# Single mutations in a minibinder against adenine phosphoribosyltransferase

The target was adenine phosphoribosyltransferase, the purine salvage enzyme that converts adenine to AMP. The site comprised a helical surface of mixed hydrophobic and charged residues, together with neighbouring strands, loops and the C-terminal tail. All structures and binding effects were computed predictions rather than measurements.

Target sequence: MNPHTILGGFLSYNHSNWTWRTYSNQMNTSSISLRFEYRRGIMFDAIQRLSASLKEAPVVWKGDYPYFIHPLTDGVPRLEADVFQAVVDLVFDSVDWSKIDLLLGIEAMGLPLTSSLSLRTGLPQVVARKRSYGLDGEIVIDQNTGYSKGSMYLNDINPGESIAIVDDVLSTGGTLDAVIKGVERAGASVTTIVAVVEKGPGLEMLKRKYPTIDISSIVRLTMDGAEVVLLDEVV

Starting binder sequence (70 residues): DDEDQELRRRYLEDRERALLAAADAVGSGSGTSEQRLERIALRILLKRTRRQLEDPDAGAEEWREILAER

Backbone model:
Amino acid sequence: MNPHTILGGFLSYNHSNWTWRTYSNQMNTSSISLRFEYRRGIMFDAIQRLSASLKEAPVVWKGDYPYFIHPLTDGVPRLEADVFQAVVDLVFDSVDWSKIDLLLGIEAMGLPLTSSLSLRTGLPQVVARKRSYGLDGEIVIDQNTGYSKGSMYLNDINPGESIAIVDDVLSTGGTLDAVIKGVERAGASVTTIVAVVEKGPGLEMLKRKYPTIDISSIVRLTMDGAEVVLLDEVV
Amino acid sequence: DDEDQELRRRYLEDRERALLAAADAVGSGSGTSEQRLERIALRILLKRTRRQLEDPDAGAEEWREILAER
């Protein structure tokens, strides 16, 4: 510990929550950690629930390659409410909402996440749609190389807005890259991106390309045969 | 309020130290499934703590709840 626990004449507001524990030239930190340990326990339970759900996911074989099928990433089978609550809680705790003006969800499986977070945070939401509506200021996002055309459309993003993108899965990062550029063309900025599941090189590519965006995932996973394996991360 | 911000900063620094110590105690490598899940939880909490250290406004509601608990 840093010896900065010495207080130069400051008394705690004495009888708030810590009342007298503050004292001479040392700070007692045991009471500080009690609420934090409770929150740590809640987050651990949520991660356990998400992990169990991912490991129970059906697996479909395409040749020699196993694909897990999960309601958060694929919309099937049914999404149990306690699993959904766990994911929403984890994402909520991963973002500093105080700097966010607008949630942006990507059709289709990003939408349950951004809709639940909109209710939780009180923030409005917009959708990257696969359909044009022709509204003034609509931004067209082209995802194709140049021999065919796939498009998404952004509407109702105002200059100067700070946007959080929450998405279900991040693999190559191509879709997110295109959406980030579309947000920038609207005069807004992406402040943070959270993907529930990371399974590919896209997160690292996006971090290098957009060093000012806070980009993270809740879990990173791979397949070992038919088994979903959560990958460790260095703290 | 400078006094409130100083108290908050010291709390967050203590929290960061506790999280780093927990991460050291869990270790690295293959460990048990529970150890892997704990490392994931610690990563999320450490990132949140560091963000709050960088931004005085981050987690303001959380801080108010911590003060009210007293």

The binder had three helices, of which helix 2 supplied most of the contacts. Each step introduced one mutation into the parent, the best design up to that point, and was judged against it.

## Step 1: Arg43 to Thr

The modelled interface after Arg43 to Thr was plausibly as stable as before, and the parent was retained. Arg43, in helix 2, had hydrogen-bonded to the backbone of target Ser217 and Ile218 and formed a salt bridge with target Glu233. Threonine instead rested against target Val235. The binder shifted, its Lys47 exchanged target Asp214 for Glu233, and its Glu38 reached target Ile6, adjustments that may have offset the loss.

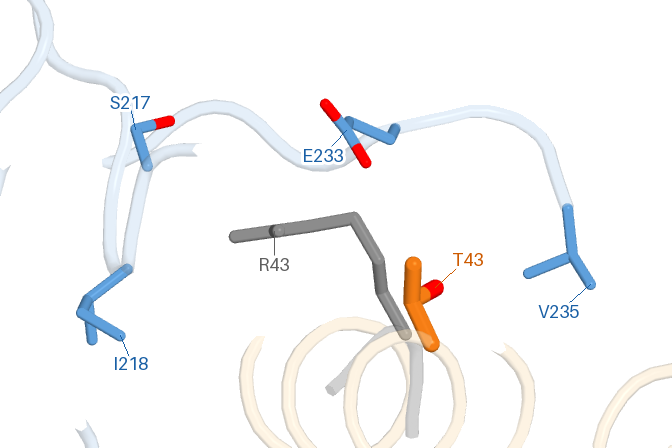
Binder Arg43 (old side chain, gray) to Thr (new, orange), with target Ser217, Ile218, Glu233 and Val235 in blue. The close-ups each come from a single predicted structure, whose polar contacts are dashed; some don't hold up in repeat predictions, and the text doesn't count them.

## Step 2: Arg15 to Pro

The Arg15 to Pro variant was predicted to bind far less tightly than the parent and was discarded. Arg15 had lain against target Phe36, whereas the variant could not be placed reliably on the target. Proline lacks the backbone amide hydrogen that a helix needs and probably distorted helix 1.

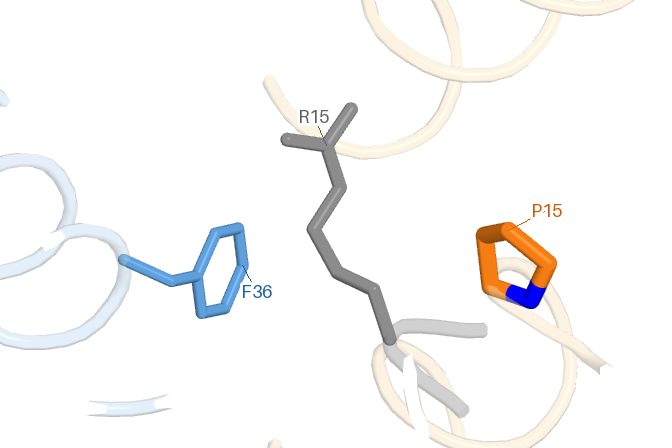
Binder Arg15 to Pro, superimposed on the parent's pose, with target Phe36.

## Step 3: Arg17 to Leu

Per the model, Arg17 to Leu probably lowered affinity, and it was not kept. Arg17, in helix 1, had no consistent partner on the target, and the variant's binding position was uncertain. The contacts did not explain this result.

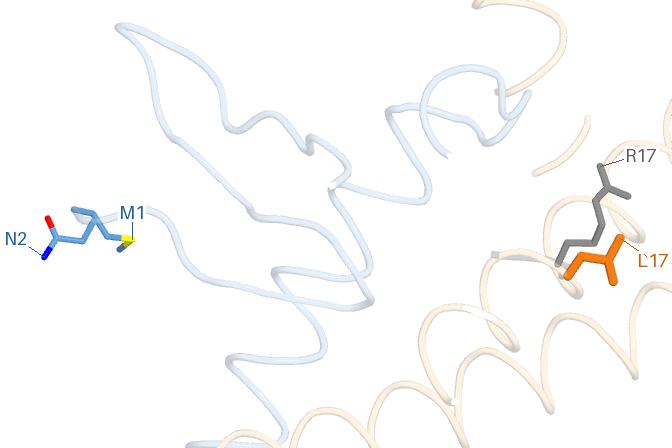
Binder Arg17 to Leu, with target Met1 and Asn2.

## Step 4: Glu69 to Val

Glu69 to Val weakened predicted binding and was dropped. Glu69, in helix 3, had packed and formed a salt bridge with target Arg35; no dependable arrangement emerged for the variant. Valine cannot pair with arginine, which suggested that the acidic group helped to secure this end of the binder.

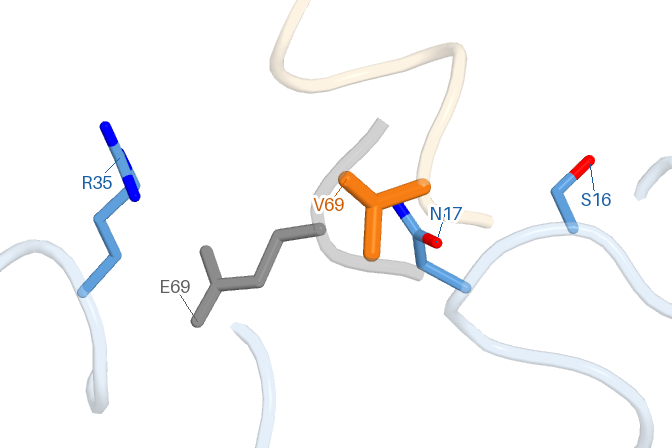
Binder Glu69 to Val, superimposed on the parent's pose, with target Ser16, Asn17 and Arg35.

## Step 5: Asp55 to Gly

After Asp55 to Gly, the modelled interface was plausibly less stable, so the parent stood. This loop aspartate had formed a salt bridge with target Lys99, despite lying near the like-charged target Asp96. The variant's placement was poorly defined. Loss of the bridge or a more flexible loop could have been responsible.

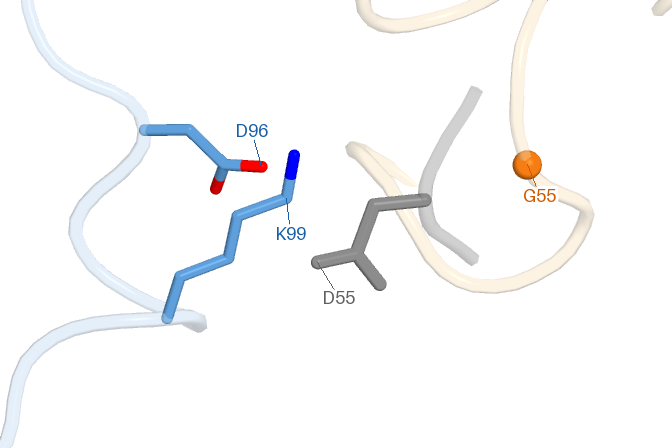
Binder Asp55 to Gly, with target Asp96 and Lys99.

## Step 6: Leu37 to Ile

The Leu37 to Ile variant was predicted to bind more tightly and became the parent. Leu37, in helix 2, had contacted target Phe44, Ile47, Gln48 and Ser51, and isoleucine kept all but Ser51. The binder shifted, bringing its Arg15 onto target Ile32 and its Ala23 and Arg39 onto target Val234, while its Leu46 left target Val235. Because both side chains are hydrophobic and equal in size, the gain probably reflected shape, with branching nearer the backbone seating the helix differently.

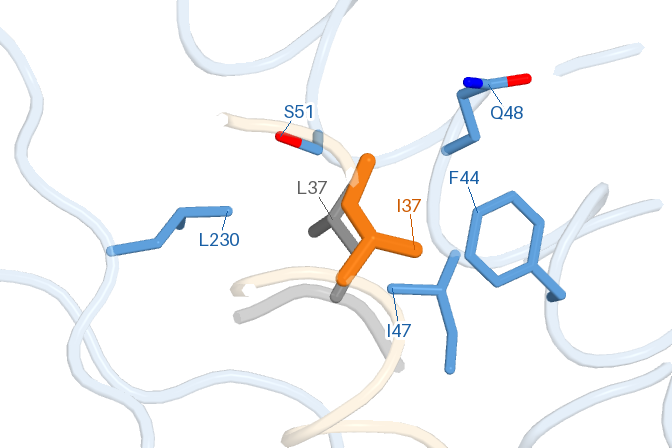
Binder Leu37 to Ile, with target Phe44, Ile47, Gln48 and Ser51.

## Step 7: Arg43 to Asn

According to the model, Arg43 to Asn probably reduced affinity, and arginine was kept. Hydrogen bonds to the backbone of target Ser217 and Ile218 gave way to bonds with the backbone of target Asp232 and Glu233. Binder Glu65 gained a salt bridge with target Arg39, but binder Lys47 lost its bridge with target Asp214. The shorter amide's bonds to the tail were apparently an inadequate replacement.

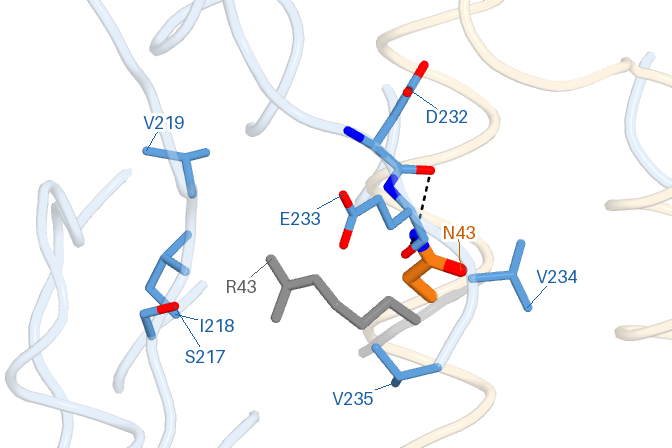
Binder Arg43 to Asn, with target Ser217, Ile218, Asp232, Glu233 and Val234.

## Step 8: Ser33 to Glu

Ser33 to Glu improved predicted binding and was carried forward. Near the start of helix 2, serine had only grazed target Lys55. Glutamate formed a salt bridge with that lysine and a hydrogen bond with target Ser51, so its reach and negative charge probably both contributed. In the shifted complex, binder Glu34 also met target Phe44, and binder Arg36 paired with target Asp232.

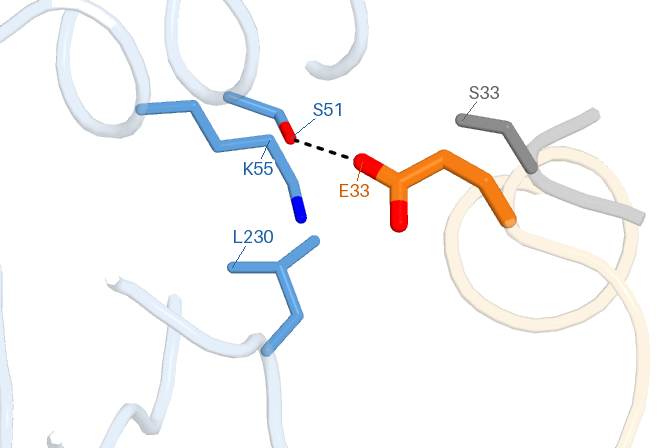
Binder Ser33 to Glu, with target Ser51, Lys55 and Leu230.

## Step 9: Arg15 to Val

With Arg15 to Val, the computed interface was plausibly as stable as before, and the parent was unchanged. Arginine had touched target Ile32 and Phe36; valine kept only Phe36, while a shift brought binder Ile66 against target Ile32 and Arg35. This tolerance suggested that proline had been costly because of its backbone geometry rather than the missing charge.

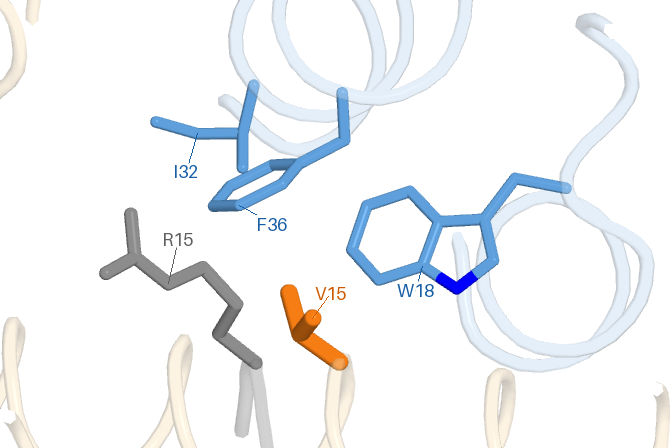
Binder Arg15 to Val, with target Trp18, Ile32 and Phe36.

## Step 10: Glu34 to Pro

The Glu34 to Pro variant was expected to bind about as tightly as the parent and was not adopted. Glutamate had leaned on target Phe44, which proline scarcely reached, so that contact appeared dispensable. Unlike position 15, position 34 lay near the start of its helix, where proline is generally accommodated.

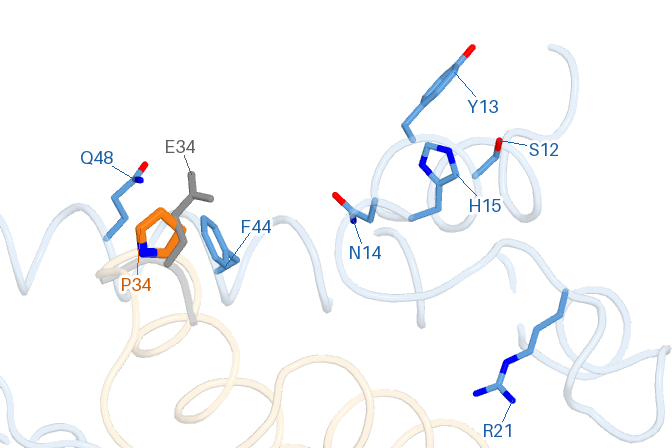
Binder Glu34 to Pro, with target residues including Phe44 and Gln48.

## Step 11: Arg51 to Phe

Per the model, Arg51 to Phe probably boosted affinity, and this variant became the parent. Arg51, late in helix 2, had contacted target Asp96 and formed a salt bridge with target Asp214. Phenylalanine gave up the bridge and lay across target Ser94, Val95 and Asp96. Binder Lys47 gained hydrogen bonds to target Ser216 and the backbone of target Ser94, and binder Arg48 packed against target Asp93. The broad ring and these neighbouring contacts seemingly outweighed the lost charge pair.

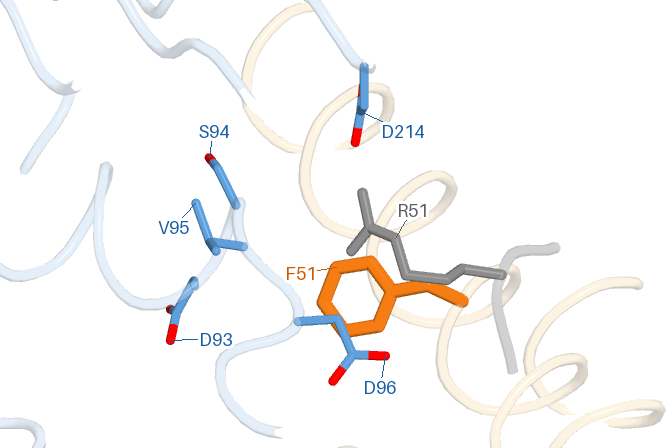
Binder Arg51 to Phe, with target Asp93, Ser94, Val95, Asp96 and Asp214.

## Step 12: Ala41 to Arg

Ala41 to Arg weakened computed binding and was rejected. Alanine, midway along helix 2, had sat against target Met43. Arginine touched target Arg40, Met43, Phe44 and Ile47 and hydrogen-bonded to the backbone of target Arg40, but brought positive charge close to that same residue. The binder moved, and its Ser30 lost a backbone hydrogen bond to target Asp232. Repulsion and bulk probably cost more than the added contacts returned.

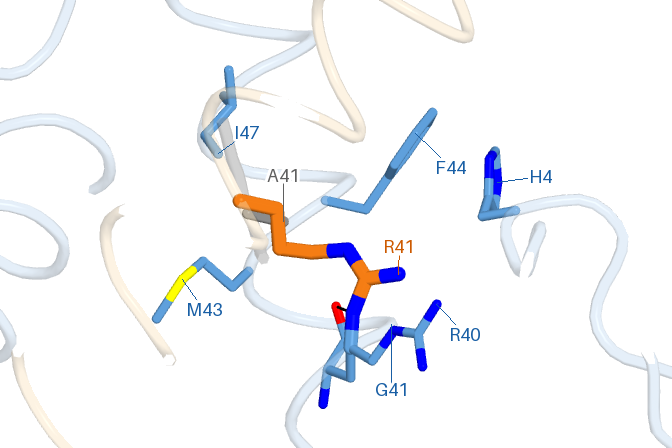
Binder Ala41 to Arg, with target Arg40, Met43, Phe44 and Ile47.

## Step 13: Glu69 to Asp

The predicted interface after Glu69 to Asp was plausibly as stable as the parent's, and glutamate was retained. In this parent, Glu69 hydrogen-bonded to target Ser33 and the backbone of target Leu34 and Arg35. Aspartate instead formed a salt bridge with target Arg35. Taken with the valine result, this suggested that a carboxylate mattered more than side-chain length.

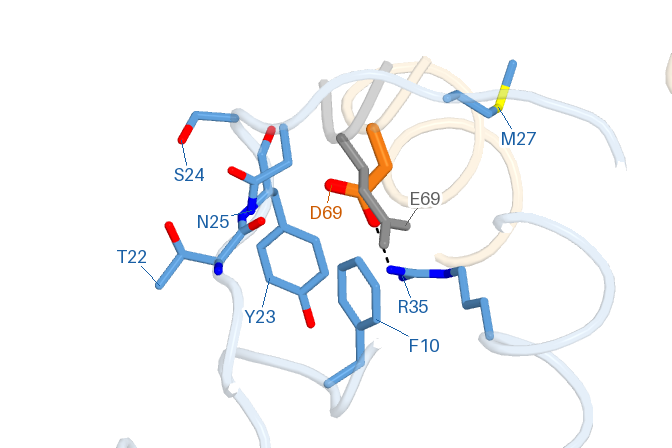
Binder Glu69 to Asp, with target residues including Met27 and Arg35.

## Step 14: Arg43 to Trp

The Arg43 to Trp variant was predicted to bind less tightly than the parent and was set aside. Tryptophan lay against target Glu233 and Val235, but lacked arginine's salt bridge to the former and its hydrogen bonds to the backbone of target Ser217 and Ile218. Binder Ala23 and Arg39 also lost contact with target Val235. Threonine, asparagine and tryptophan all forfeited those hydrogen bonds, and only threonine, in an earlier parent and with a shifted pose, appeared to compensate.

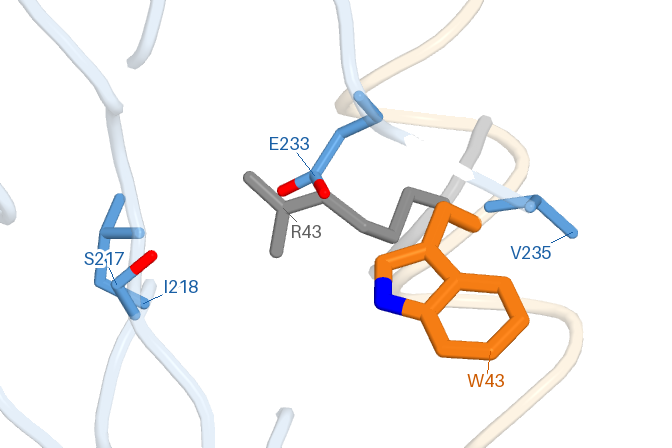
Binder Arg43 to Trp, with target Ser217, Ile218, Glu233 and Val235.

## Step 15: Glu33 to Asp

In the model, Glu33 to Asp probably left affinity about the same, and the parent was kept. Aspartate preserved the salt bridge with target Lys55, lost the hydrogen bond to target Ser51 and touched target Leu230. The shared charge pair therefore seemed the more important feature.

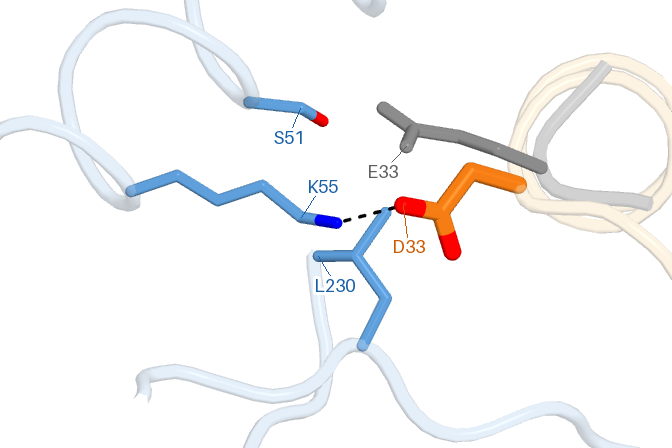
Binder Glu33 to Asp, with target Ser51, Lys55 and Leu230.

## Step 16: Phe51 to Ile

Phe51 to Ile weakened predicted binding, so phenylalanine stayed. Isoleucine still contacted target Val95 and Asp96 but no longer reached target Ser94. Binder Arg48 traded its hydrogen bond to the backbone of target Asp93 for a salt bridge, and binder Glu54 paired with target Lys99. These new pairs apparently did not make up for the wider coverage of the flat ring.

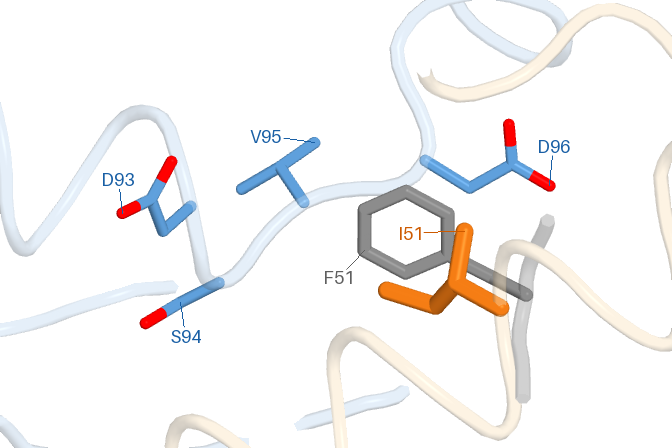
Binder Phe51 to Ile, with target Asp93, Ser94, Val95 and Asp96.

## Ser33 to Glu, Leu37 to Ile and Arg51 to Phe combined

The best design carried these three helix 2 mutations. It was predicted to bind far better than the starting binder, and its interface was modelled with confidence.

Final binder sequence: DDEDQELRRRYLEDRERALLAAADAVGSGSGTEEQRIERIALRILLKRTRFQLEDPDAGAEEWREILAER

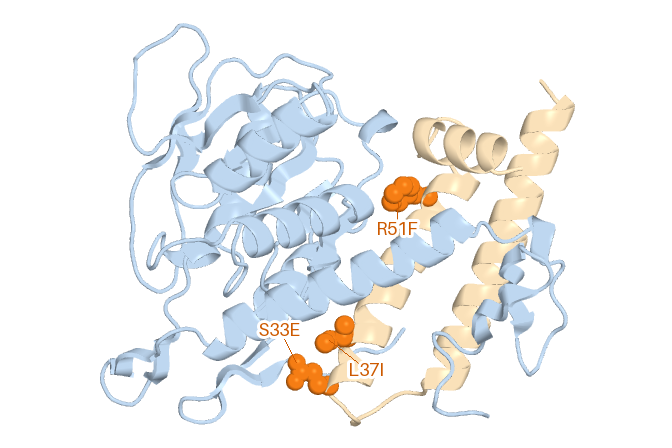
The whole final complex, with the target in pale blue, the binder in pale orange and the side chains that differ from the start as orange spheres.

## What the predictions favored

The predictions favored a binder whose helix 2 presented nonpolar side chains to target Met43, Phe44 and Ile47, with isoleucine preferred over leucine at binder position 37 and a small alanine over arginine at 41. Binder Ile40, Ile44 and Leu45 completed this patch but were not varied. At the ends of the helix, the preferences were an acid at 33, facing target Lys55, and an aromatic ring at 51, covering target Ser94 to Asp96. Between them, binder Arg43 bonded to the backbone of target Ser217 and Ile218, and no replacement improved on it. Outside helix 2, the predictions favored keeping binder Asp55 near target Lys99 and either acid at binder position 69 near target Arg35.

The changes to avoid, on these predictions, were proline within helix 1, a bulky cation at binder position 41 beside target Arg40, asparagine or tryptophan at 43, isoleucine in place of the ring at 51, removal of the acids at 55 and 69 and, for reasons that remained unclear, leucine at 17.